The site on the Roseibacillus nucleoid-associated protein GCM10007100_28140 poses a problem of mixed chemistry. Its helices and an adjoining loop expose leucine, isoleucine and methionine side chains among small alanines, with charged and polar residues close by. A binder must cover these nonpolar surfaces while accommodating the charges beside them.

Target sequence: MNIAKLMEQAKKLQEAQADLSSKTVEASDPSGKVTVVANGAGEIQSLTIDPAIVSADDTEFLQNLVMSTCNSALKEARESAAKDMAANLNIPGLG

Starting design, a 72-residue minibinder: SLPAEVRALVRGLKKNVRSLKQTRGEYRAAKAKIPDKGSADWKEKKRIIRAPEKFIRQHEKVIKGLEEYLAQ

A model of the two together, with the target as the first chain:
């Protein structure tokens, strides 16, 4: 396969991944005090924390809640991306 | 330069593969936790896993070709 064709196929794959990455998923903790938005490429787009749960006396609780919410958002975003790929994946020449 | 462009494409495709492998792993783990291997939920997870697996193979094929070009 010549190099020009390989580069075109690479660009098509990057475009397909970019389309999946433009989609976001929002996750919150059960109380709705931490909200994370993530994309299908595994990037966190935003993190929001309700000031009501911010306490200098208990930072471990906040840290655990934020980490848990981030992990949930990233997992949900990747699962959504996989469903979209399953429904619509079609890259010419790559079968 | 052309080799620099090719190297940039290889880096981008490899980044995509890492993300896709994470997605594949999450789906495999979720499928493994379903007790009824014939259920609709299990079958749906099995079907959905095929897409990231195919996408990974497509990426790896193109990466191999680009790296062979760079090795010349």
């Amino acid at each position: 396969m010549n190099i020009a064709k390989l580069m075109e196929q690479a660009k098509k794959l990057q475009e397909a991944q970019a389309d999946l990455s433009s989609k976001t998923v929002e996750a919150s903790d059960p109380s709705g005090k931490v909200t994370v938005v993530a994309n299908g490429a595994g990037e966190i787009q935003s993190l929001t924390i309700d000031p009501a749960i911010v306490s200098a006396d208990d930072t471990e609780f906040l840290q655990n809640l934020v980490m848990s919410t981030c992990n949930s958002a990233l997992k949900e975003a990747r699962e959504s991306a996989a469903k979209d790929m399953a429904a619509n994946l079609n890259i010419p020449g790559l079968g | 330069s052309l080799p620099a462009e090719v190297r940039a494409l290889v880096r981008g495709l490899k980044k995509n593969v890492r993300s896709l492998k994470q997605t594949r792993g999450e789906y495999r783990a979720a499928k493994a936790k379903i007790p009824d291997k014939g259920s609709a939920d299990w079958k749906e997870k099995k079907r959905i896993i095929r897409a990231p697996e195919k996408f990974i193979r497509q990426h790896e094929k193109v990466i191999k070709g680009l790296e062979e070009y760079l090795a010349q």

All structures and outcomes described here were computed, not measured, and the comparisons rest on the predicted binding interface. Each variant was made from the best design so far, the incumbent, and compared with it. Mutations always refer to the binder.

In the starting design, the binder's first helix ran from target I3 and M7, past A10 and L13, to R78 and A82. Its second helix lay against target A82 through A86 and the loop, then returned toward L6 and I3.

## Variant 1: F55N

F55N was expected to bind about as well as the starting design, which remained the incumbent. In the second helix, F55 had rested against target L13, A16, M85 and L89. The smaller, polar asparagine kept only M85 and L89. Although well surrounded by nonpolar residues, the ring appeared dispensable.

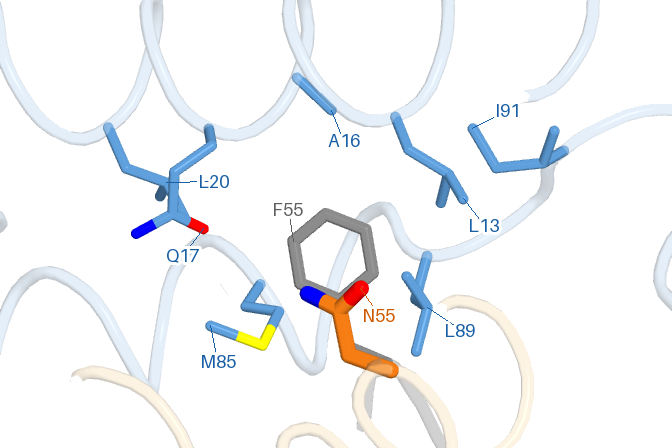
F55N is shown near target L13, A16, M85 and L89, with the old side chain gray, the new one orange and target residues blue. Here and below, any dashes link polar atoms that lie close in one sampled model; the text goes by what most predictions agree on, which may be fewer bonds.

## Variant 2: L9Y/L13W/E26Q

L9Y/L13W/E26Q was expected to be a much weaker binder and was discarded. All three positions lie in the first helix. Y9 kept target M7 but lost A10, W13 still met target A10 and L13, and neutral Q26 gave up the salt bridge to target R78. Binder L2 and V6 also left M7. The bulky tryptophan may have displaced the helix, but its effect could not be separated from the other mutations.

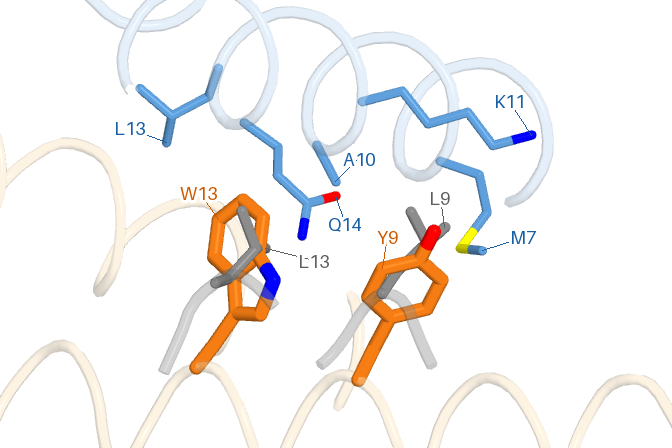
L9Y and L13W are shown with target M7, A10, K11, L13 and Q14.

## Variant 3: L2P/V6F/Y27R

With L2P/V6F/Y27R, expected binding was essentially unchanged, and the incumbent stood. At the start of the first helix, P2 lost the leucine's contact with target M7, while F6 covered I3 and M7 as valine had. Farther along, R27 retained the tyrosine's contacts with target E79 and A82 and added a salt bridge to E79. The new charge pair brought no net benefit in this combination.

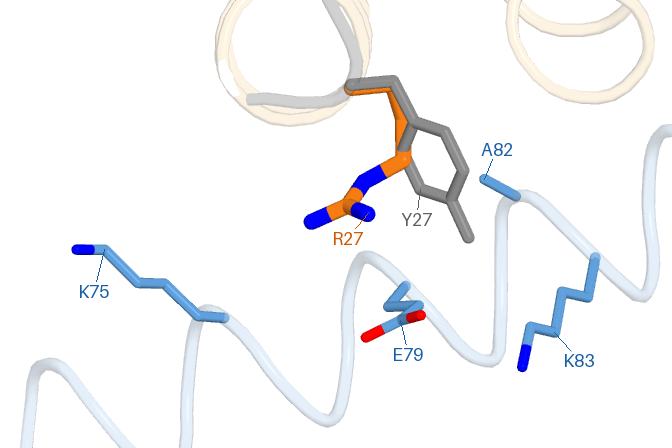
Y27R is shown with target K75, E79, A82 and K83.

## Variant 4: T23R

T23R was expected to be a stronger binder and became the incumbent. T23, in the first helix, had only grazed target R78 and A82. The arginine lay against R78, despite bringing two positive charges together. Elsewhere, binder E44 formed a salt bridge with target K83, and F55 reached Q17. These additions and the longer side chain's packing may have outweighed the repulsion.

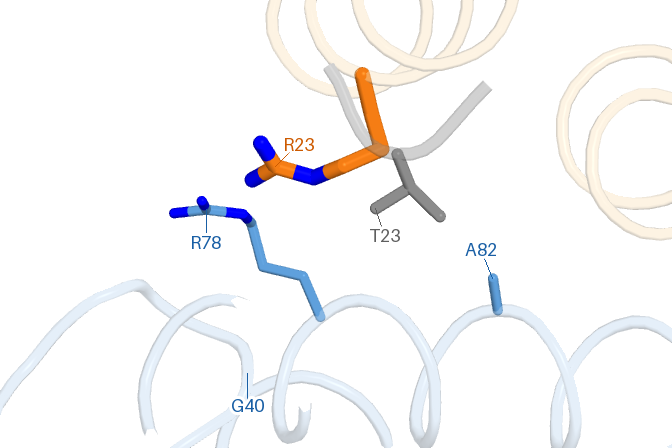
T23R is shown with target G40, R78 and A82.

## Variant 5: R23S/P52L

R23S/P52L was expected to be neither a stronger nor a weaker binder, so T23R was retained. Serine removed both the packing and the charge repulsion at target R78. In the second helix, leucine extended the proline's contact with target M85 to include A82, while binder K54 and Q58 lost contacts with the target loop. Gains and losses may have cancelled.

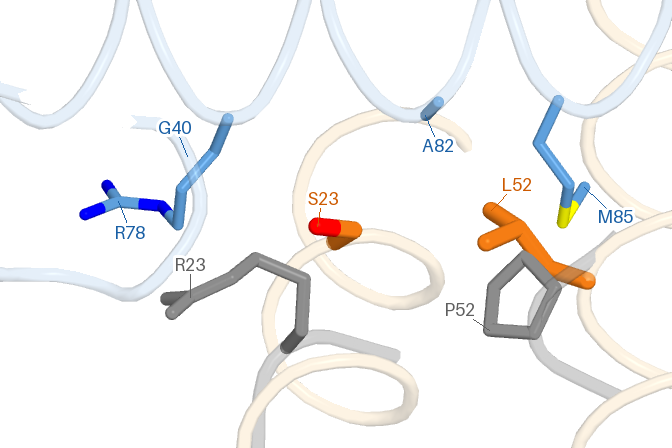
R23S and P52L are shown with target G40, R78, A82 and M85.

## Variant 6: L9Y/R23T/P52L

L9Y/R23T/P52L was expected to be a stronger binder and took over as incumbent. Y9 kept the leucine's contacts with target M7 and A10 and reached on to K11 and Q14, a polar edge compatible with tyrosine. L52 again bridged A82 and M85, and binder R47 gained a hydrogen bond to the backbone of target A86. Restoring T23 removed the like-charge pairing with R78.

This sequence differed from variant 5 only in having Y9 and threonine instead of serine at 23, so neither could be credited alone. The design now carried L9Y/P52L.

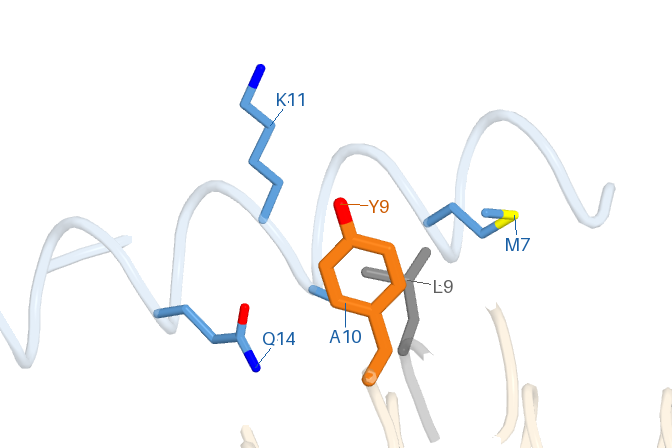
L9Y is shown with target M7, A10, K11 and Q14.

## Variant 7: Y69R

Y69R left expected binding much as it was and was not adopted. Near the end of the second helix, arginine rested on target I3 just as tyrosine had. Its hydrocarbon stem could plausibly stand in for the ring at this edge of the interface.

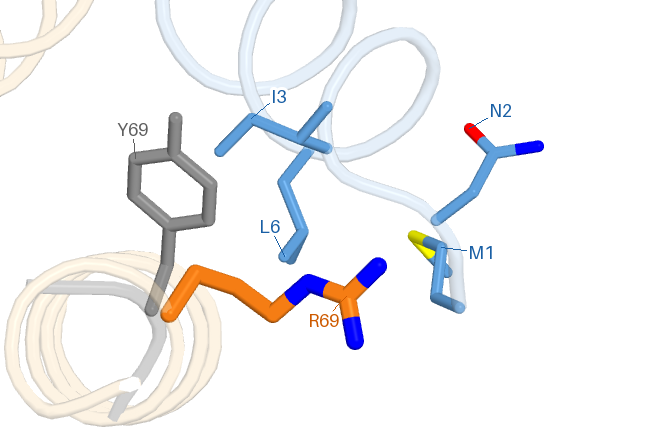
Y69R is shown with target M1, N2, I3 and L6.

## Variant 8: E5K/I48N/V62F

A much weaker binder was expected from E5K/I48N/V62F, which was rejected. The variant could not be placed reliably on the target, so its contacts were unknown. In the incumbent, E5 had hardly reached target M7, whereas I48 covered A82, K83 and A86, and V62 sat against A10 and L13. Polarity at 48 or crowding at 62 seemed likelier causes than the peripheral charge reversal.

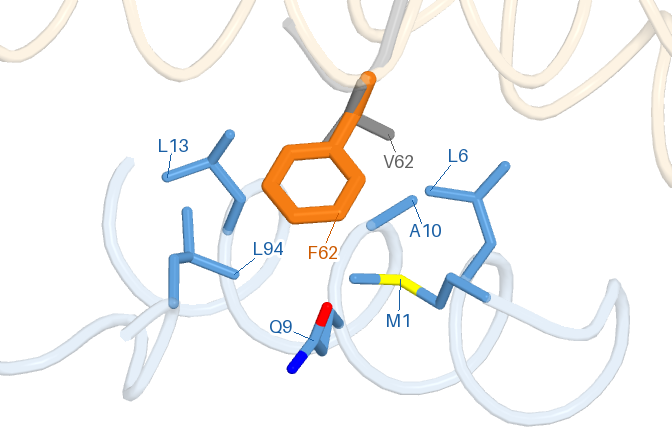
V62F is shown with target L6, Q9, A10, L13 and L94.

## Variant 9: P35G/I48V/R50K

P35G/I48V/R50K was expected to be a comparable binder, and the incumbent was kept. Neither loop position 35 nor second-helix position 50 held a steady target contact, before or after. V48 lost target K83 but still covered A82 and A86, suggesting that a smaller nonpolar side chain sufficed. Binder R47 also lost its hydrogen bond to A86 without evident net cost.

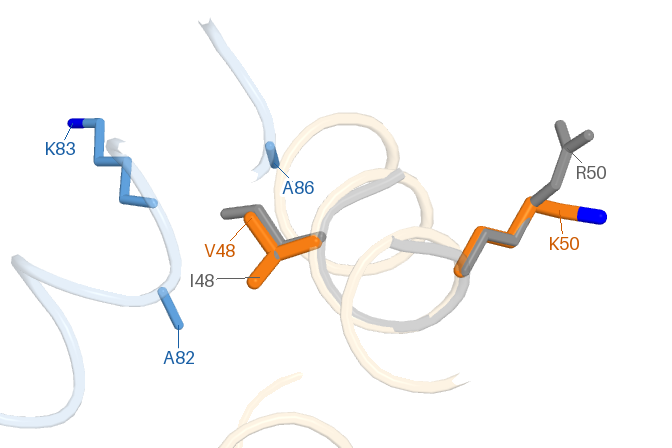
I48V and R50K are shown with target A82, K83 and A86.

## Variant 10: Y69L

For Y69L, the expectation was again a binder of similar strength, leaving the incumbent in place. Leucine kept target I3 and added L6, while binder Q58 lost target L94. Tyrosine, arginine and leucine had thus performed alike at position 69, which appeared to be permissive.

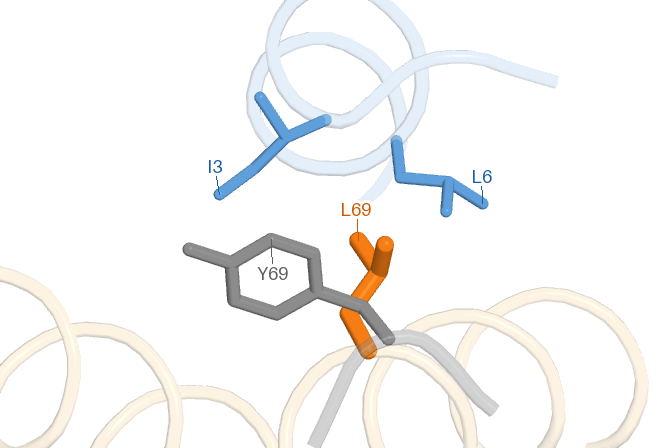
Y69L is shown with target I3 and L6.

## Variant 11: R47K/I48K/Y69W

R47K/I48K/Y69W was expected to be a far weaker binder and was dropped. K47 lost the arginine's packing and backbone hydrogen bond at target A86. K48 left A82 and A86 and touched only K83, itself positively charged. W69 stayed on I3. Because variant 9 had tolerated losing the R47 contacts, and position 69 had accepted varied residues, the charge at 48 was the leading suspect, though it was not tested alone.

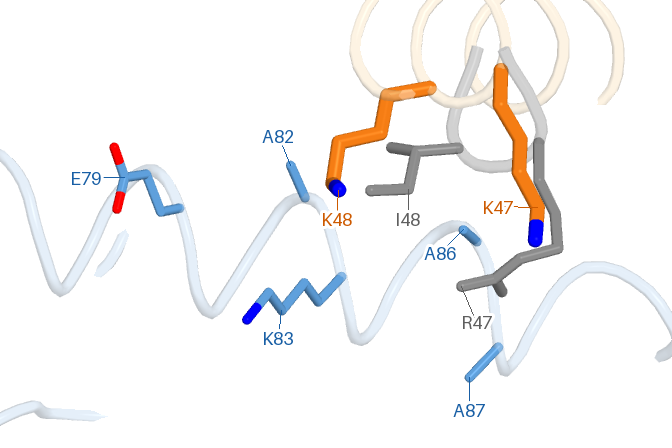
R47K and I48K are shown with target E79, A82, K83, A86 and A87.

## Variant 12: Q22F/F55N

Q22F/F55N was expected to be a stronger binder and became the new incumbent. In the first helix, F22 replaced glutamine against target R78, where an aromatic face can interact favorably with the positive guanidinium group. N55 kept target M85 but gave up L13, A16 and I91. Binder Y27 regained target A82, and E26 no longer sat close to the like-charged E79.

F55N alone had been neutral in the starting design, which pointed to Q22F as the source of the gain. The background had changed, however, so this remained an inference. Both mutations were carried forward.

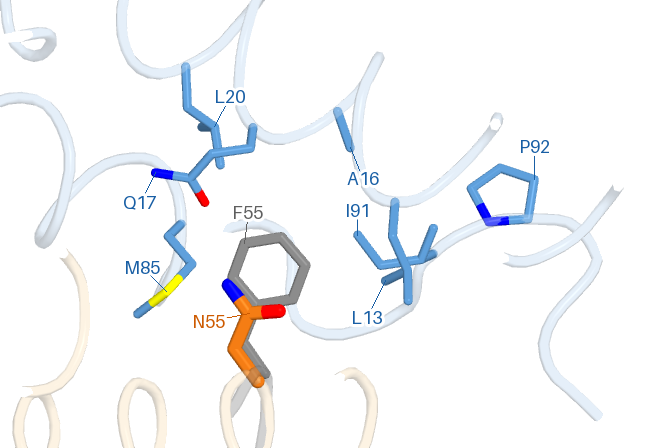
F55N is shown with target L13, A16, M85 and I91.

## Variant 13: L13P/A51L/L66M

L13P/A51L/L66M was expected to be a much weaker binder and was set aside. No dependable bound arrangement emerged. Previously, binder L13 had met target A10 and L13, A51 had faced A86, and L66 had covered L6. A mid-helix proline disrupts backbone hydrogen bonding, and leucine may not have fitted the space held by A51. Either could explain the outcome, and a contribution from L66M was not excluded.

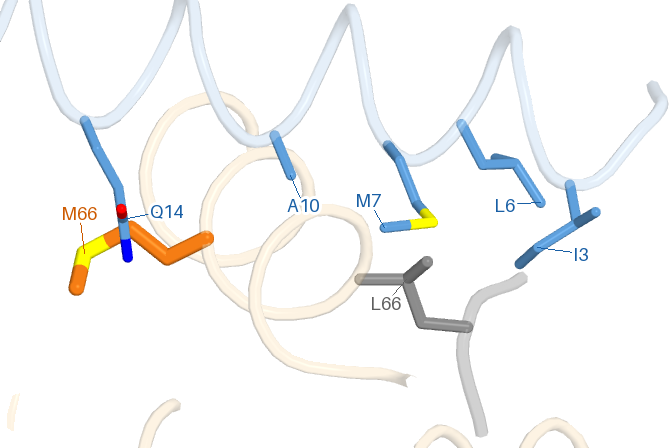
L66M is shown with target I3, L6, M7 and A10, with the variant laid onto the earlier design's pose.

## Variant 14: Y9L

The reversion Y9L was expected to bind on a par with the incumbent, which kept its tyrosine. L9 contacted target M7, A10 and K11, and binder L13 took up the lost contact with Q14. Tyrosine was therefore not required in this background, a caution against assigning it the whole gain of variant 6.

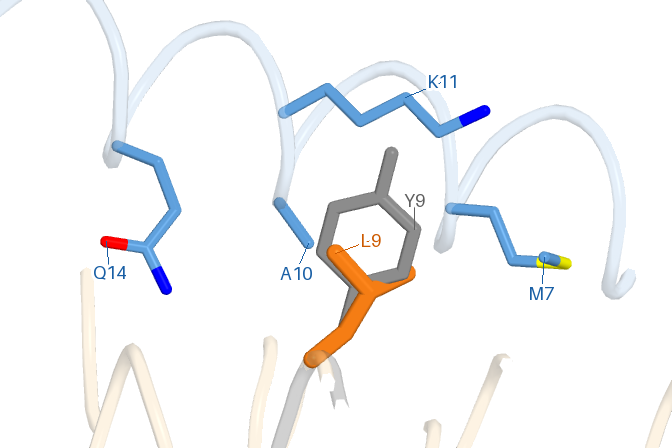
Y9L is shown with target M7, A10, K11 and Q14.

## Variant 15: E5H

E5H made no appreciable difference to expected binding and was not retained. Glutamate and histidine both only brushed target M7, consistent with a first-helix position at the margin of the interface.

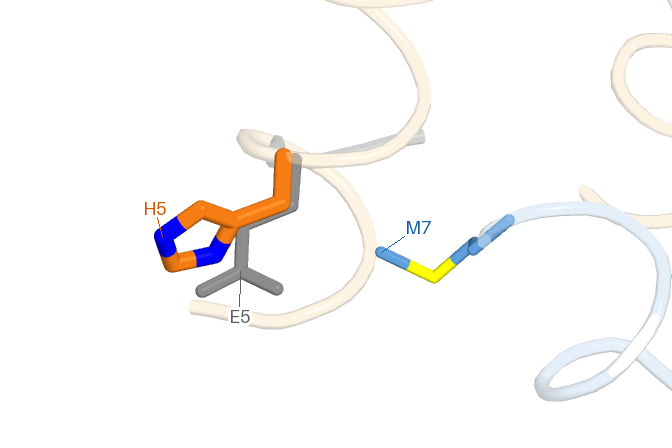
E5H is shown with target M7.

## Variant 16: I48N/V62I

I48N/V62I was expected to be a far weaker binder, and the incumbent stood. N48 touched target A86 instead of A82. I62 kept A10 and L13 and added Q9 and L94, while binder Y27 lost target E79 and N55 lost M85. The broader contact at 62 thus did not ensure a better design. As in variant 8, a polar residue at 48 accompanied a larger one at 62, leaving their effects entangled.

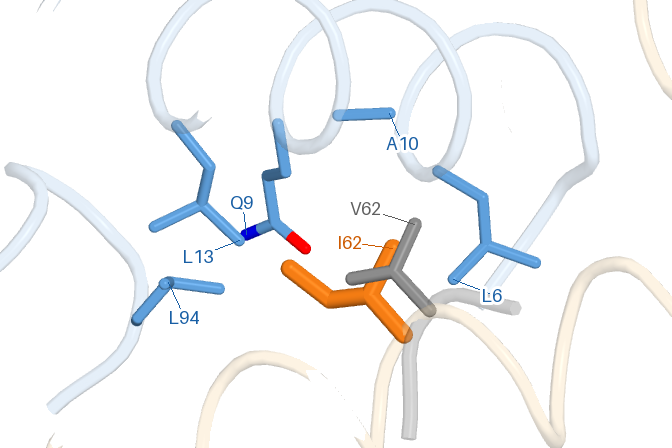
V62I is shown with target L6, Q9, A10, L13 and L94.

## Variant 17: E26R/L52Y

A weaker binder was expected from E26R/L52Y, and it was not kept. R26 replaced the salt bridge to target R78 with a like-charge pairing. Y52 added target A82 to its M85 contact, but binder I48 lost A82 and F22 lost R78. Losing the salt bridge was a plausible cause, more so than proximity of like charges alone, which variant 4 had tolerated. Crowding by tyrosine may also have contributed.

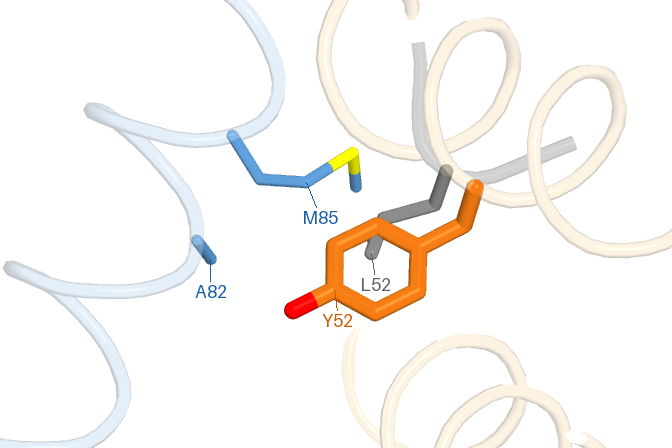
L52Y is shown with target A82 and M85.

## Variant 18: Y9L/Y27V/K31L

Y9L/Y27V/K31L was expected to be about as strong a binder as the incumbent and did not replace it. L9 again gave up target Q14. V27 lost the tyrosine's contacts with E79 and A82, and position 31, also in the first helix, made no steady contact as either residue. A renewed salt bridge between binder E44 and target K83 may have compensated, or Y27 may have contributed little.

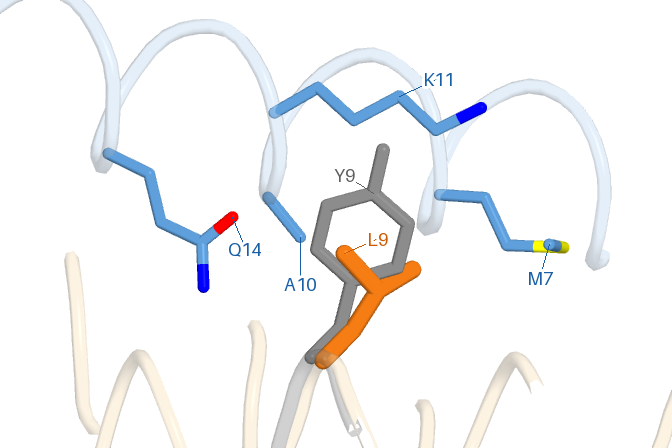
Y9L is shown with target M7, A10, K11 and Q14.

## The resulting design

The best design was variant 12, carrying L9Y/Q22F/P52L/F55N relative to the start. It was expected to be a much stronger binder than the starting design, and its interface was predicted with confidence.

Final sequence: SLPAEVRAYVRGLKKNVRSLKFTRGEYRAAKAKIPDKGSADWKEKKRIIRALEKNIRQHEKVIKGLEEYLAQ

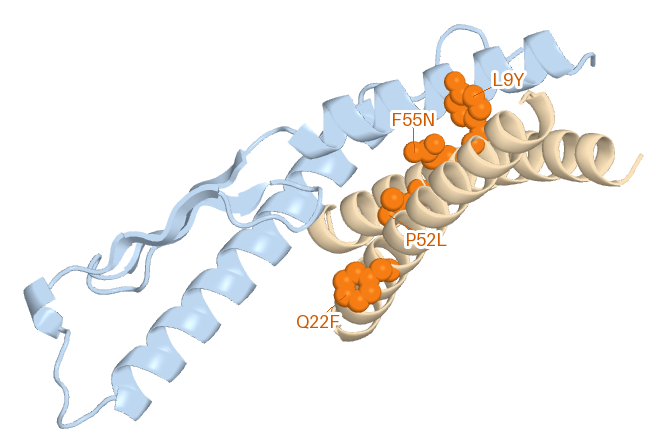
The final complex is shown with the target pale blue, the binder pale orange and the side chains that differ from the start as orange spheres.

## What the target favors

The predictions favored nonpolar coverage of two helical patches. On target I3, L6, M7, A10 and L13, this came from binder V6, L13, V62 and L66, with tyrosine or leucine at 9. On target A82, M85 and A86, it came from isoleucine or valine at 48, a small A51 and leucine at 52. At target R78, the favored arrangement combined an acidic residue at 26 with an aromatic ring at 22. Positions 5, 27, 55 and 69 accepted quite different side chains.

The changes to avoid were a polar or charged residue at 48, proline or tryptophan at 13, added bulk at 51 or 62, and loss of the negative charge at 26. Each appeared only alongside other mutations, so these cautions are inferences. Overall, the predictions favored compact nonpolar side chains against the target's alanines and charge complementarity at R78, while extra contacts alone did not guarantee a gain.